Designing a minibinder against a DUF2384 domain

How does a small helical protein hold on to a surface where greasy and charged side chains sit side by side? That is the problem posed by this DUF2384 domain-containing protein from Cytophagales. Covering its valines and leucines is attractive, but the aspartates and arginines among them give up their water only at a price.

Here is the target: MNTIVSIPAAAATGMQFVQQVRTGLPTAEAQRQVRQLAVELDLTLGDMSGILATAERTFARQLSADKALALNKSQAERLLLLQLLAAHGLAVFEDQGKFNRWLRRPLPVLQQQSPLQLLDTVTGFRVVDQLLGRMEHGVYS

And here is our 93-residue starting binder: NSSSSSLTPSEERYYMRKRRRLLRQLARAVRKKDEKKAEKILDKLIKLPEKVTVFLAGHIELEMKNNGITDAESQKIIQKLLKRLKEAQKKAQ

Computed backbone of the complex, before any changes:
Amino acid sequence: MNTIVSIPAAAATGMQFVQQVRTGLPTAEAQRQVRQLAVELDLTLGDMSGILATAERTFARQLSADKALALNKSQAERLLLLQLLAAHGLAVFEDQGKFNRWLRRPLPVLQQQSPLQLLDTVTGFRVVDQLLGRMEHGVYS
Amino acid sequence: NSSSSSLTPSEERYYMRKRRRLLRQLARAVRKKDEKKAEKILDKLIKLPEKVTVFLAGHIELEMKNNGITDAESQKIIQKLLKRLKEAQKKAQ
């Protein structure tokens, strides 16, 4: 399906993100998105709990509650950031496996840390997304 | 089976590789319609640490999709495997 939507102004796009975070995700949708992203990016329980800034044992308990994954506002924001980053990475690399390997590669520009290691902070998401943008436009070298 | 939630980075990489190998073996068994072998391989997957099995259902589905396993008989086998997995993970709660 090809959906052509009028491109909103950057401020309008930013407000859509804010509204989605404030509204939250339905618990079934949150469960589906977490599991889908974890599989697509090949994340462990530890990876995902770190990205969502929650204790691993607590997160495991949330996941195994059989249906309801109630994310707080911070967790919902980080999940949405992860979703956006994953889409951007796939678009840049045009291959999920290549993006997943890049996510785990220590990079000199990141002081030998991997992009995945940076995703435990919101600032880290911004840094990694900026790297993807530079790669996309041929500016990174 | 699953006990520790704490793995070193090298242990995590080891179990991730083992999971990948077992998933490939599982896809091969399902493609050949060898349900007993597929069940045995699933049981090995279930014994891996929780850190690498919490999302296992999705990894199984993705592996089958990537290997073009779409026929009805294979899908029936896959659903039985996923049901067995869900019951095993519920028990471990």
């Amino acid at each position: 399906m090809n959906t052509i939507v009028s491109i909103p102004a950057a401020a309008a796009t930013g407000m859509q993100f804010v509204q989605q975070v404030r509204t939250g995700l339905p618990t079934a949708e949150a469960q589906r998105q977490v599991r889908q992203l974890a599989v697509e990016l090949d994340l462990t329980l530890g990876d995902m709990s770190g990205i969502l800034a929650t204790a691993e044992r607590t997160f495991a308990r949330q996941l195994s509650a059989d249906k309801a994954l109630a994310l707080n506002k911070s967790q919902a924001e980080r999940l949405l950031l992860l979703q956006l980053l994953a889409a951007h990475g796939l678009a840049v690399f045009e291959d999920q496996g290549k993006f997943n390997r890049w996510l785990r590669r220590p990079l000199p520009v990141l002081q030998q840390q991997s992009p995945l290691q940076l995703l435990d902070t919101v600032t880290g998401f911004r840094v990694v997304d900026q790297l993807l943008g530079r790669m996309e436009h041929g500016v990174y070298s | 089976n699953s006990s520790s939630s704490s793995l070193t980075p090298s242990e995590e990489r080891y179990y991730m590789r083992k999971r990948r190998r077992l998933l490939r073996q599982l896809a091969r068994a399902v493609r050949k319609k060898d349900e007993k072998k597929a069940e045995k391989i699933l049981d090995k997957l279930i014994k891996l640490p929780e850190k690498v099995t919490v999302f296992l259902a999705g990894h199984i589905e993705l592996e089958m999709k990537n290997n073009g396993i779409t026929d009805a008989e294979s899908q029936k086998i896959i659903q039985k495997l996923l049901k067995r997995l869900k019951e095993a993970q519920k028990k471990a709660q």

The structures we will discuss are models, and every effect on binding comes from a calculation on the interface, with no experiment behind it.

At the start, the binder's third helix lays V54, F55, H59 and L62 across the target's nonpolar residues, while its first helix reaches the loop carrying target D42 and T44. Each round makes a replacement in the working design, the best so far, and is judged against it.

1. We begin in the third helix with F55H, which gives a much poorer predicted binder. The phenylalanine rests against target V34, R35, A38 and L63, whereas the histidine variant cannot be placed reliably on the target. A smaller, polar ring is probably a poor match for this largely hydrocarbon patch.

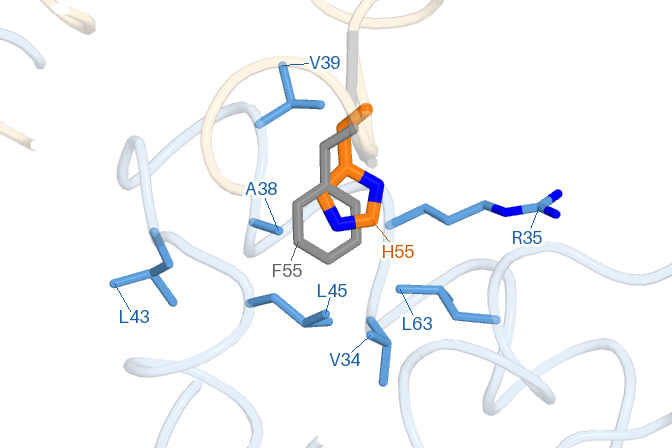
F55H near target V34, R35, A38 and L63, with the old side chain in gray, the new one in orange and target residues in blue. Only one of the repeated predictions is pictured each time, with dashes for its possible hydrogen bonds; the description keeps to bonds found in a majority of the models.

2. Y14K, in the first helix, leaves predicted binding about where it was. Neither tyrosine nor lysine makes lasting contact with the target, so the new charge has no evident partner. We keep the tyrosine.

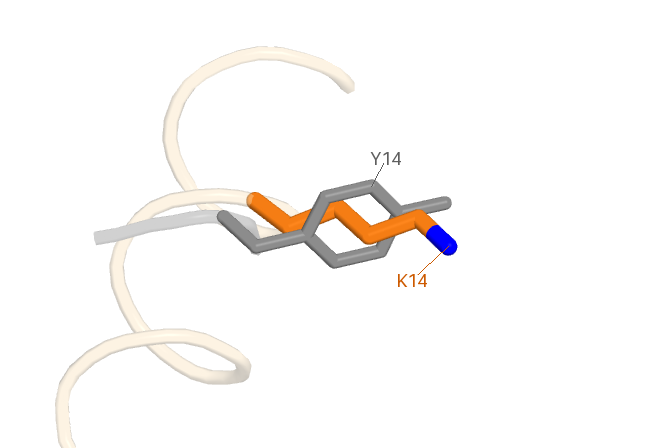
Y14K, with no target residue near enough to be drawn.

3. K51E reverses a charge in the third helix, and the result is a better predicted binder. That is surprising, because a salt bridge to target E56 gives way to two neighboring negative charges. The backbone hydrogen bond to target L45 survives, and binder E50 now leans against L45, although binder V54 loses its backbone hydrogen bond to target R35. A small reseating may help, but the contacts do not fully explain the gain. E51 enters the working design.

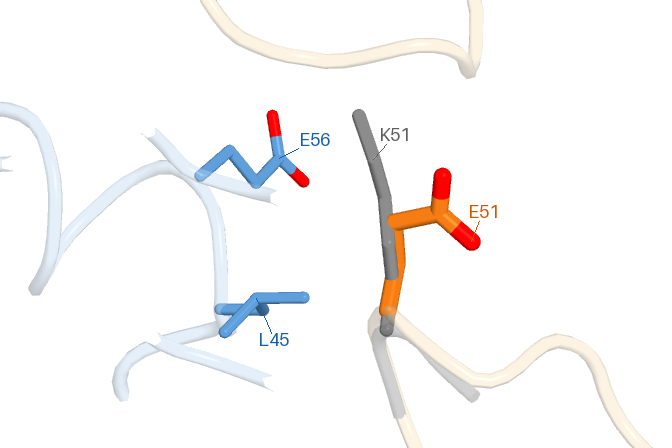
K51E beside target L45 and E56.

4. Further along that helix, H59Y is computed to be strongly unfavorable. Histidine lies against target V39 and D42; tyrosine keeps V39 and hydrogen-bonds to D42. A distant salt bridge from binder K86 to target D66 also disappears. The longer ring may fit badly here, despite its new hydrogen bond.

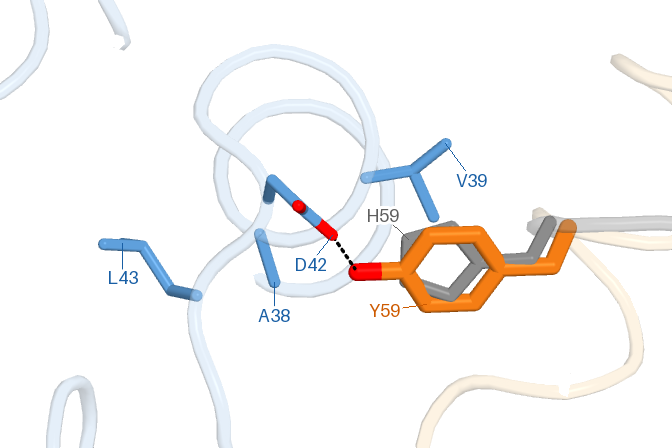
H59Y next to target V39 and D42.

5. With E61R, also in the third helix, we expect a far weaker binder. Neither side chain has a persistent contact with the target, yet the binder docks in a different arrangement. The charge reversal may act indirectly, and no direct interaction accounts for it.

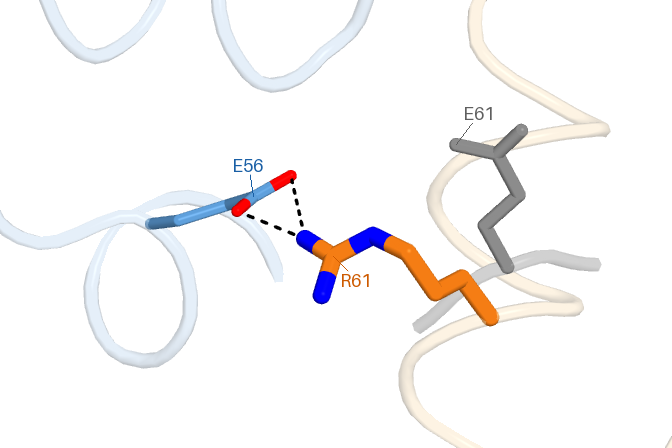
E61R near target E56, with the old binder superimposed on the new pose.

6. Back at position 59, H59W yields a much poorer predicted binder. Where histidine sat against target V39 and D42, tryptophan leaves us without a trustworthy model of the complex. Taken with tyrosine, this suggests there is little room for a larger ring.

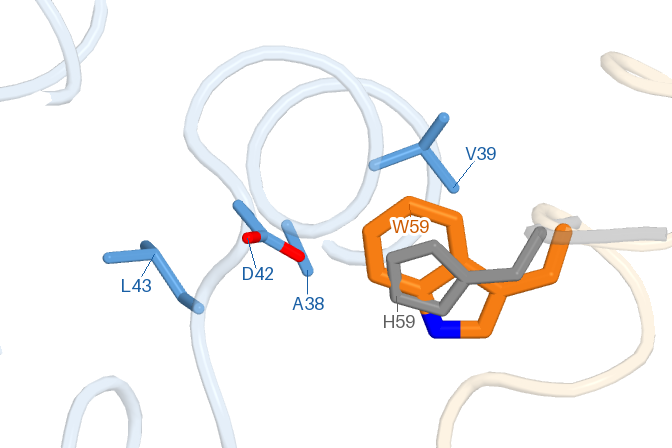
H59W alongside target A38, V39 and D42.

7. One helical turn onward, L62F is expected to make a much weaker binder. Both leucine and phenylalanine contact target V39, and the variant even adds a salt bridge between binder R20 and target D42. The contacts offer no clear cause, though a broad, rigid ring may fit V39 less well than leucine does.

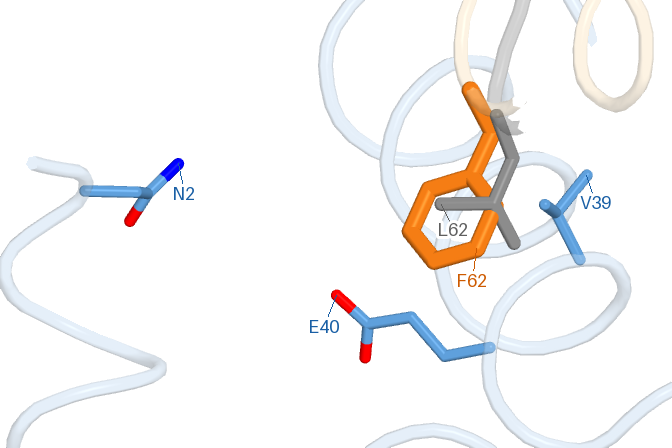
L62F near target V39 and E40.

8. At the binder's C-terminus, Q93K makes essentially no difference to predicted binding. Glutamine and lysine both only graze target S64, so Q93 stays. Notice that the salt bridge from binder K86 to target D66 is lost here too, at no apparent cost. Its loss is therefore an unlikely explanation for round 4.

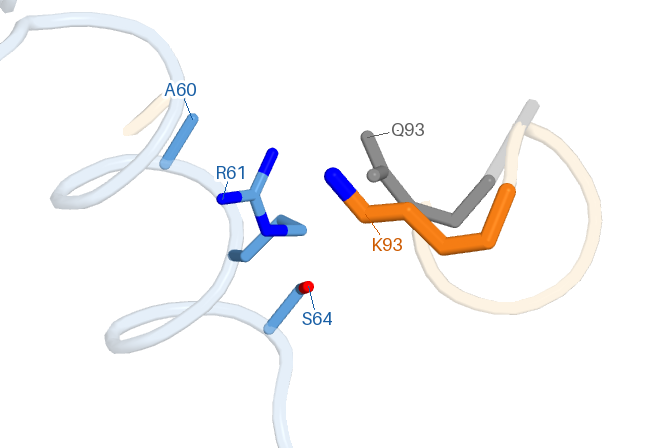
Q93K beside target A60, R61 and S64.

9. F55L keeps this third-helix position hydrophobic, and it is computed to be very unfavorable. Leucine meets target R35 and V39, giving up phenylalanine's contacts with V34, A38 and L63. The binder shifts, and its E50 and H59 come away from target L45 and D42, respectively. Greasiness alone seems insufficient: the ring's reach and flat shape probably matter.

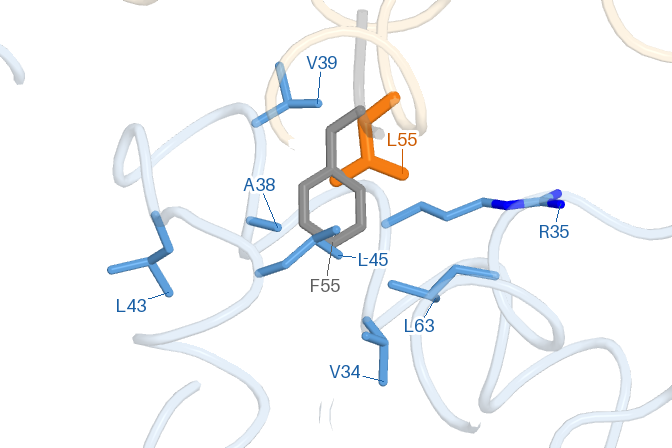
F55L among target V34, R35, A38, V39 and L63.

10. G58M adds a long side chain to the third helix and makes a far poorer predicted binder. Glycine just brushes target V39, and with methionine no dependable docking emerges. What looks like an empty spot may be the clearance that lets the helix lie close.

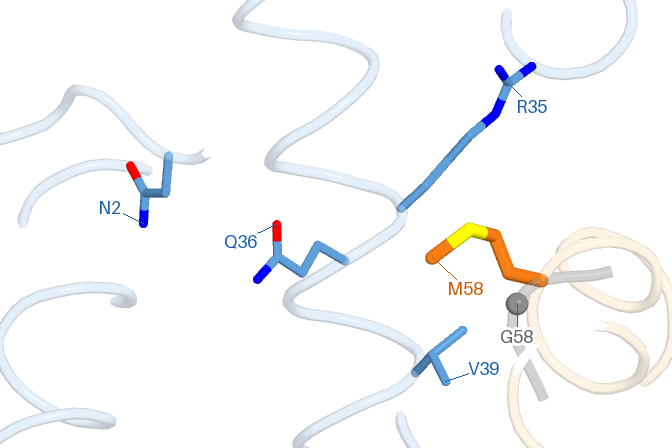
G58M facing target R35, Q36 and V39.

11. G58S is a much smaller addition, and it too is expected to be a much weaker binder. Serine makes only glancing contact with target R35 and V39, while neighboring binder H59 loses touch with target D42. Even a short side chain may be enough to disturb the helix's seating.

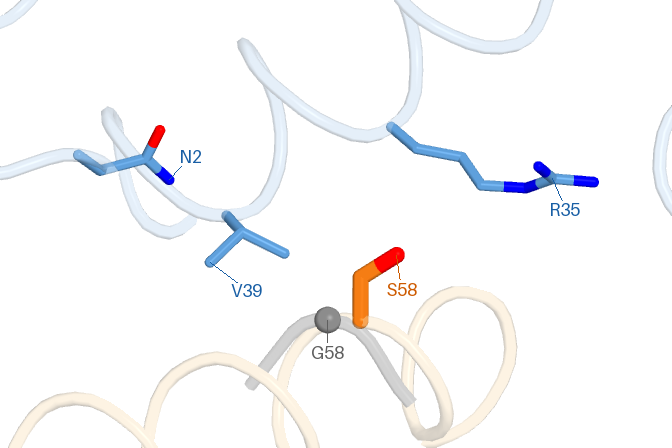
G58S near target R35 and V39.

12. Turning to the first helix, we find M16Y computed to be highly unfavorable. Methionine rests on target T44; tyrosine instead lies against D42 and hydrogen-bonds to it. Meanwhile, binder V54 loses target L63. Accommodating the stiff ring may cost more in nonpolar packing than the hydrogen bond repays.

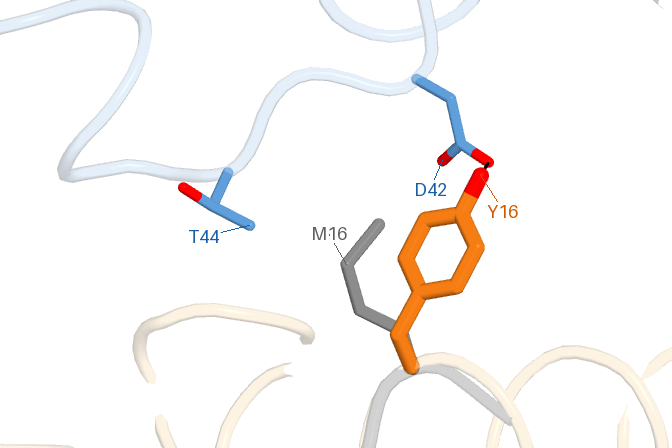
M16Y beside target D42 and T44.

13. N1H, at the binder's N-terminus, is about neutral for predicted binding. Neither asparagine nor histidine settles against the target, as we might expect of a loose chain end. The working design is unchanged.

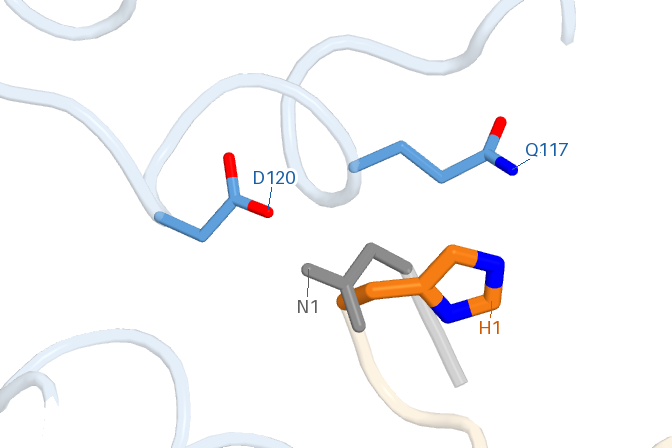
N1H in the vicinity of target Q117 and D120.

14. M16K, in the first helix, is expected to give a stronger binder. In place of methionine's contact with target T44, lysine lies along D42, forming a salt bridge and a hydrogen bond to its backbone, despite the positive target R104 nearby. Binder E51 now nestles against T44 and gains hydrogen bonds to it and to the backbone of L45. Binder F55 and H59 lose contact with target R35 and D42, respectively. Since tyrosine also reached D42, the advantage plausibly lies in lysine's charge and flexibility, together with E51's new footing. K16 joins E51 in the working design.

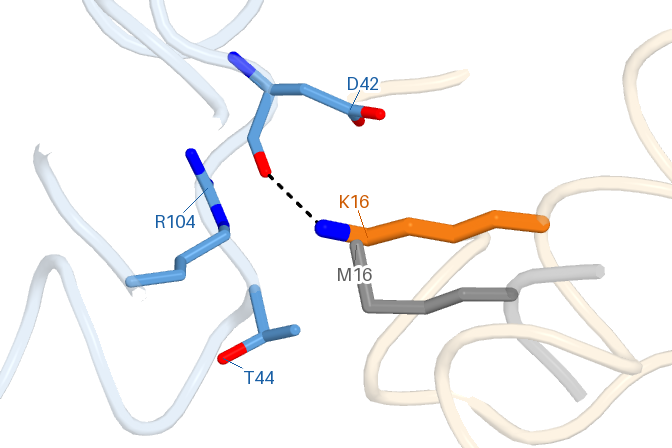
M16K with target D42, T44 and R104.

15. G58E puts an acid in the third helix and produces a much poorer predicted binder. Glycine only skims target R35 and V39, while glutamate presses on both and forms a salt bridge with R35. Binder F55 regains R35 as well. But binder E51 loses its hold on target T44 and its backbone-to-backbone hydrogen bond with L45. The added bulk seems to pry the helix away from that loop.

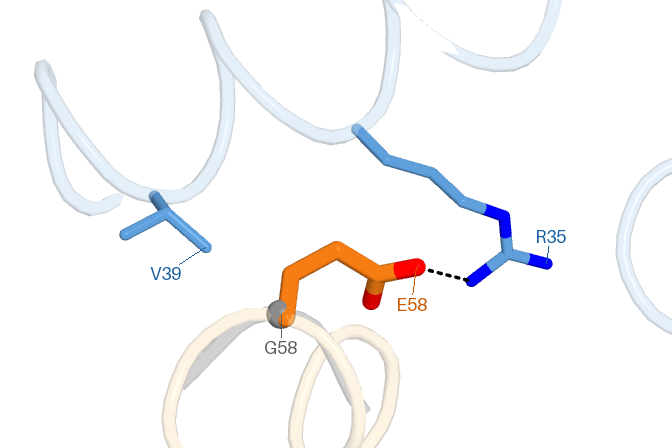
G58E facing target R35 and V39.

16. F55S is computed to be sharply unfavorable. In the working design, the phenylalanine is now surrounded by target V34, A38, M48, F59 and L63. Serine scarcely reaches R35, A38 and V39, presumably leaving that hydrophobic pocket unfilled. Farther off, binder K90 loses its salt bridge to target D66, and binder Q93 leaves target R61.

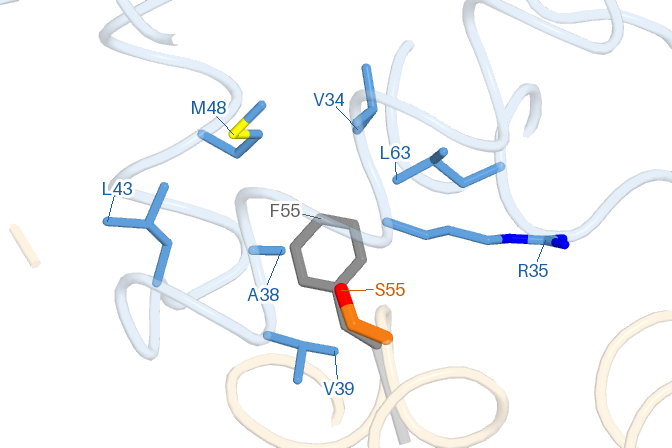
F55S among target V34, A38, M48 and L63.

17. With N1R, predicted binding is practically unchanged. The terminal asparagine now flits past target Q113, Q117 and D120, and arginine finds no lasting partner. As with histidine, this end of the chain seems to contribute little, and N1 stays.

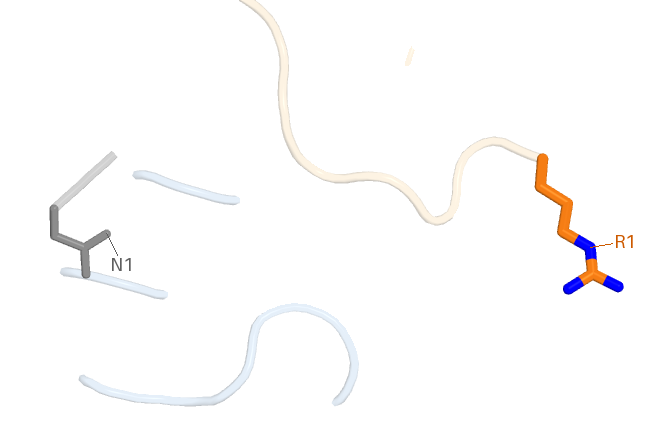
N1R, with the old binder superimposed on the new pose and no target residue close enough to show.

18. For G58I, we expect a far weaker binder. Glycine's light touch on target R35 and V39 gives way to a complex that cannot be modelled with confidence. Branched, long, small and acidic side chains have now all lost to glycine, which points to a lack of space.

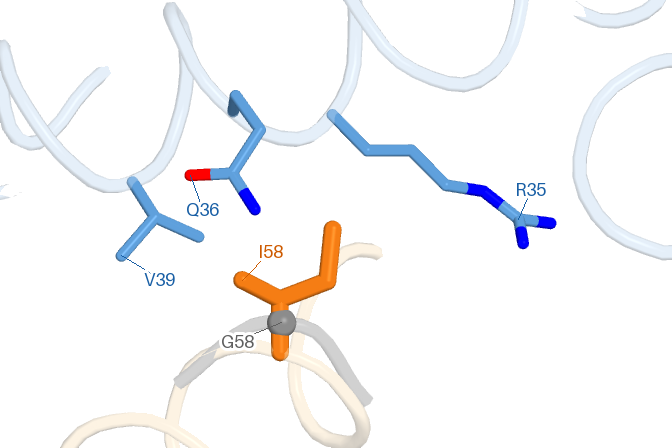
G58I near target R35, Q36 and V39.

19. F55L, this time alongside K16 and E51, is again a much poorer predicted binder. Phenylalanine spans the pocket from target V34 and A38 to M48, F59 and L63, but leucine yields no convincing bound arrangement. The added polar contacts apparently cannot make up for the missing ring.

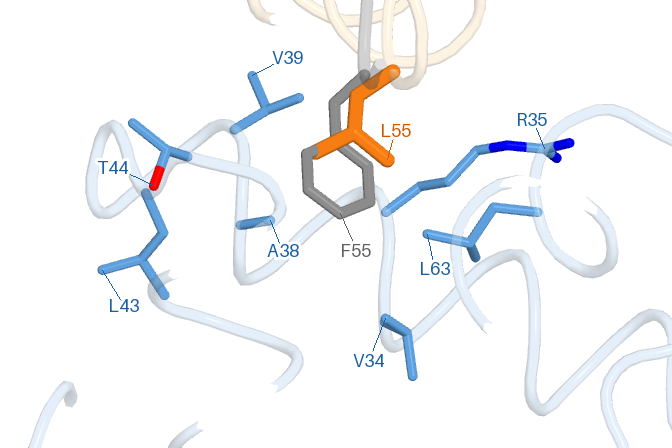
F55L surrounded by target V34, A38, V39 and L63.

The best design overall carries K51E and M16K. It is a much better predicted binder than the start, and its interface is modelled with confidence.

Its sequence is: NSSSSSLTPSEERYYKRKRRRLLRQLARAVRKKDEKKAEKILDKLIKLPEEVTVFLAGHIELEMKNNGITDAESQKIIQKLLKRLKEAQKKAQ

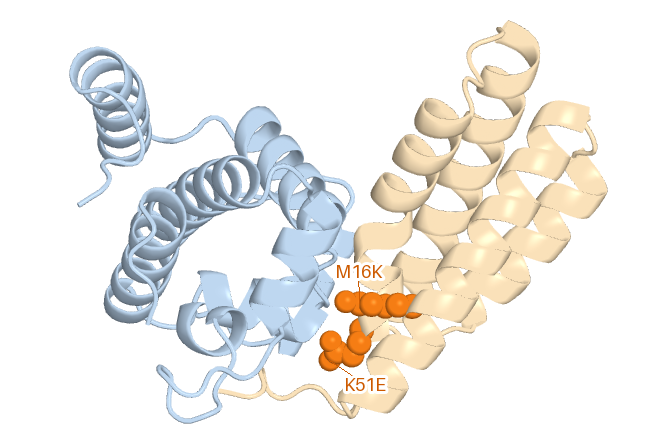
The final complex, with the target in pale blue, the binder in pale orange and the side chains that differ from the start as orange spheres.

So what does this target want? The predictions favor a close-fitting third helix, with phenylalanine at binder position 55 filling the pocket of target V34, A38, M48, F59 and L63. Binder V54, which was never varied, covers target L45 and L63. Opposite target V39, they favor glycine at 58, histidine at 59 and leucine at 62.

Around that core, they favor polar side chains that engage the target's loop. Binder K16 joins R19 in pairing with target D42, and binder E51 hydrogen-bonds to target T44 and the backbone of L45 and G46. Binder positions 1, 14 and 93 appear indifferent to the replacements tried.

The predictions argue against smaller or polar residues at 55, any of the tested side chains at 58, bulkier aromatic residues at 16, 59 and 62, and arginine at 61. On this surface, a new hydrogen bond or salt bridge seems to pay only when the close fit of the third helix is preserved.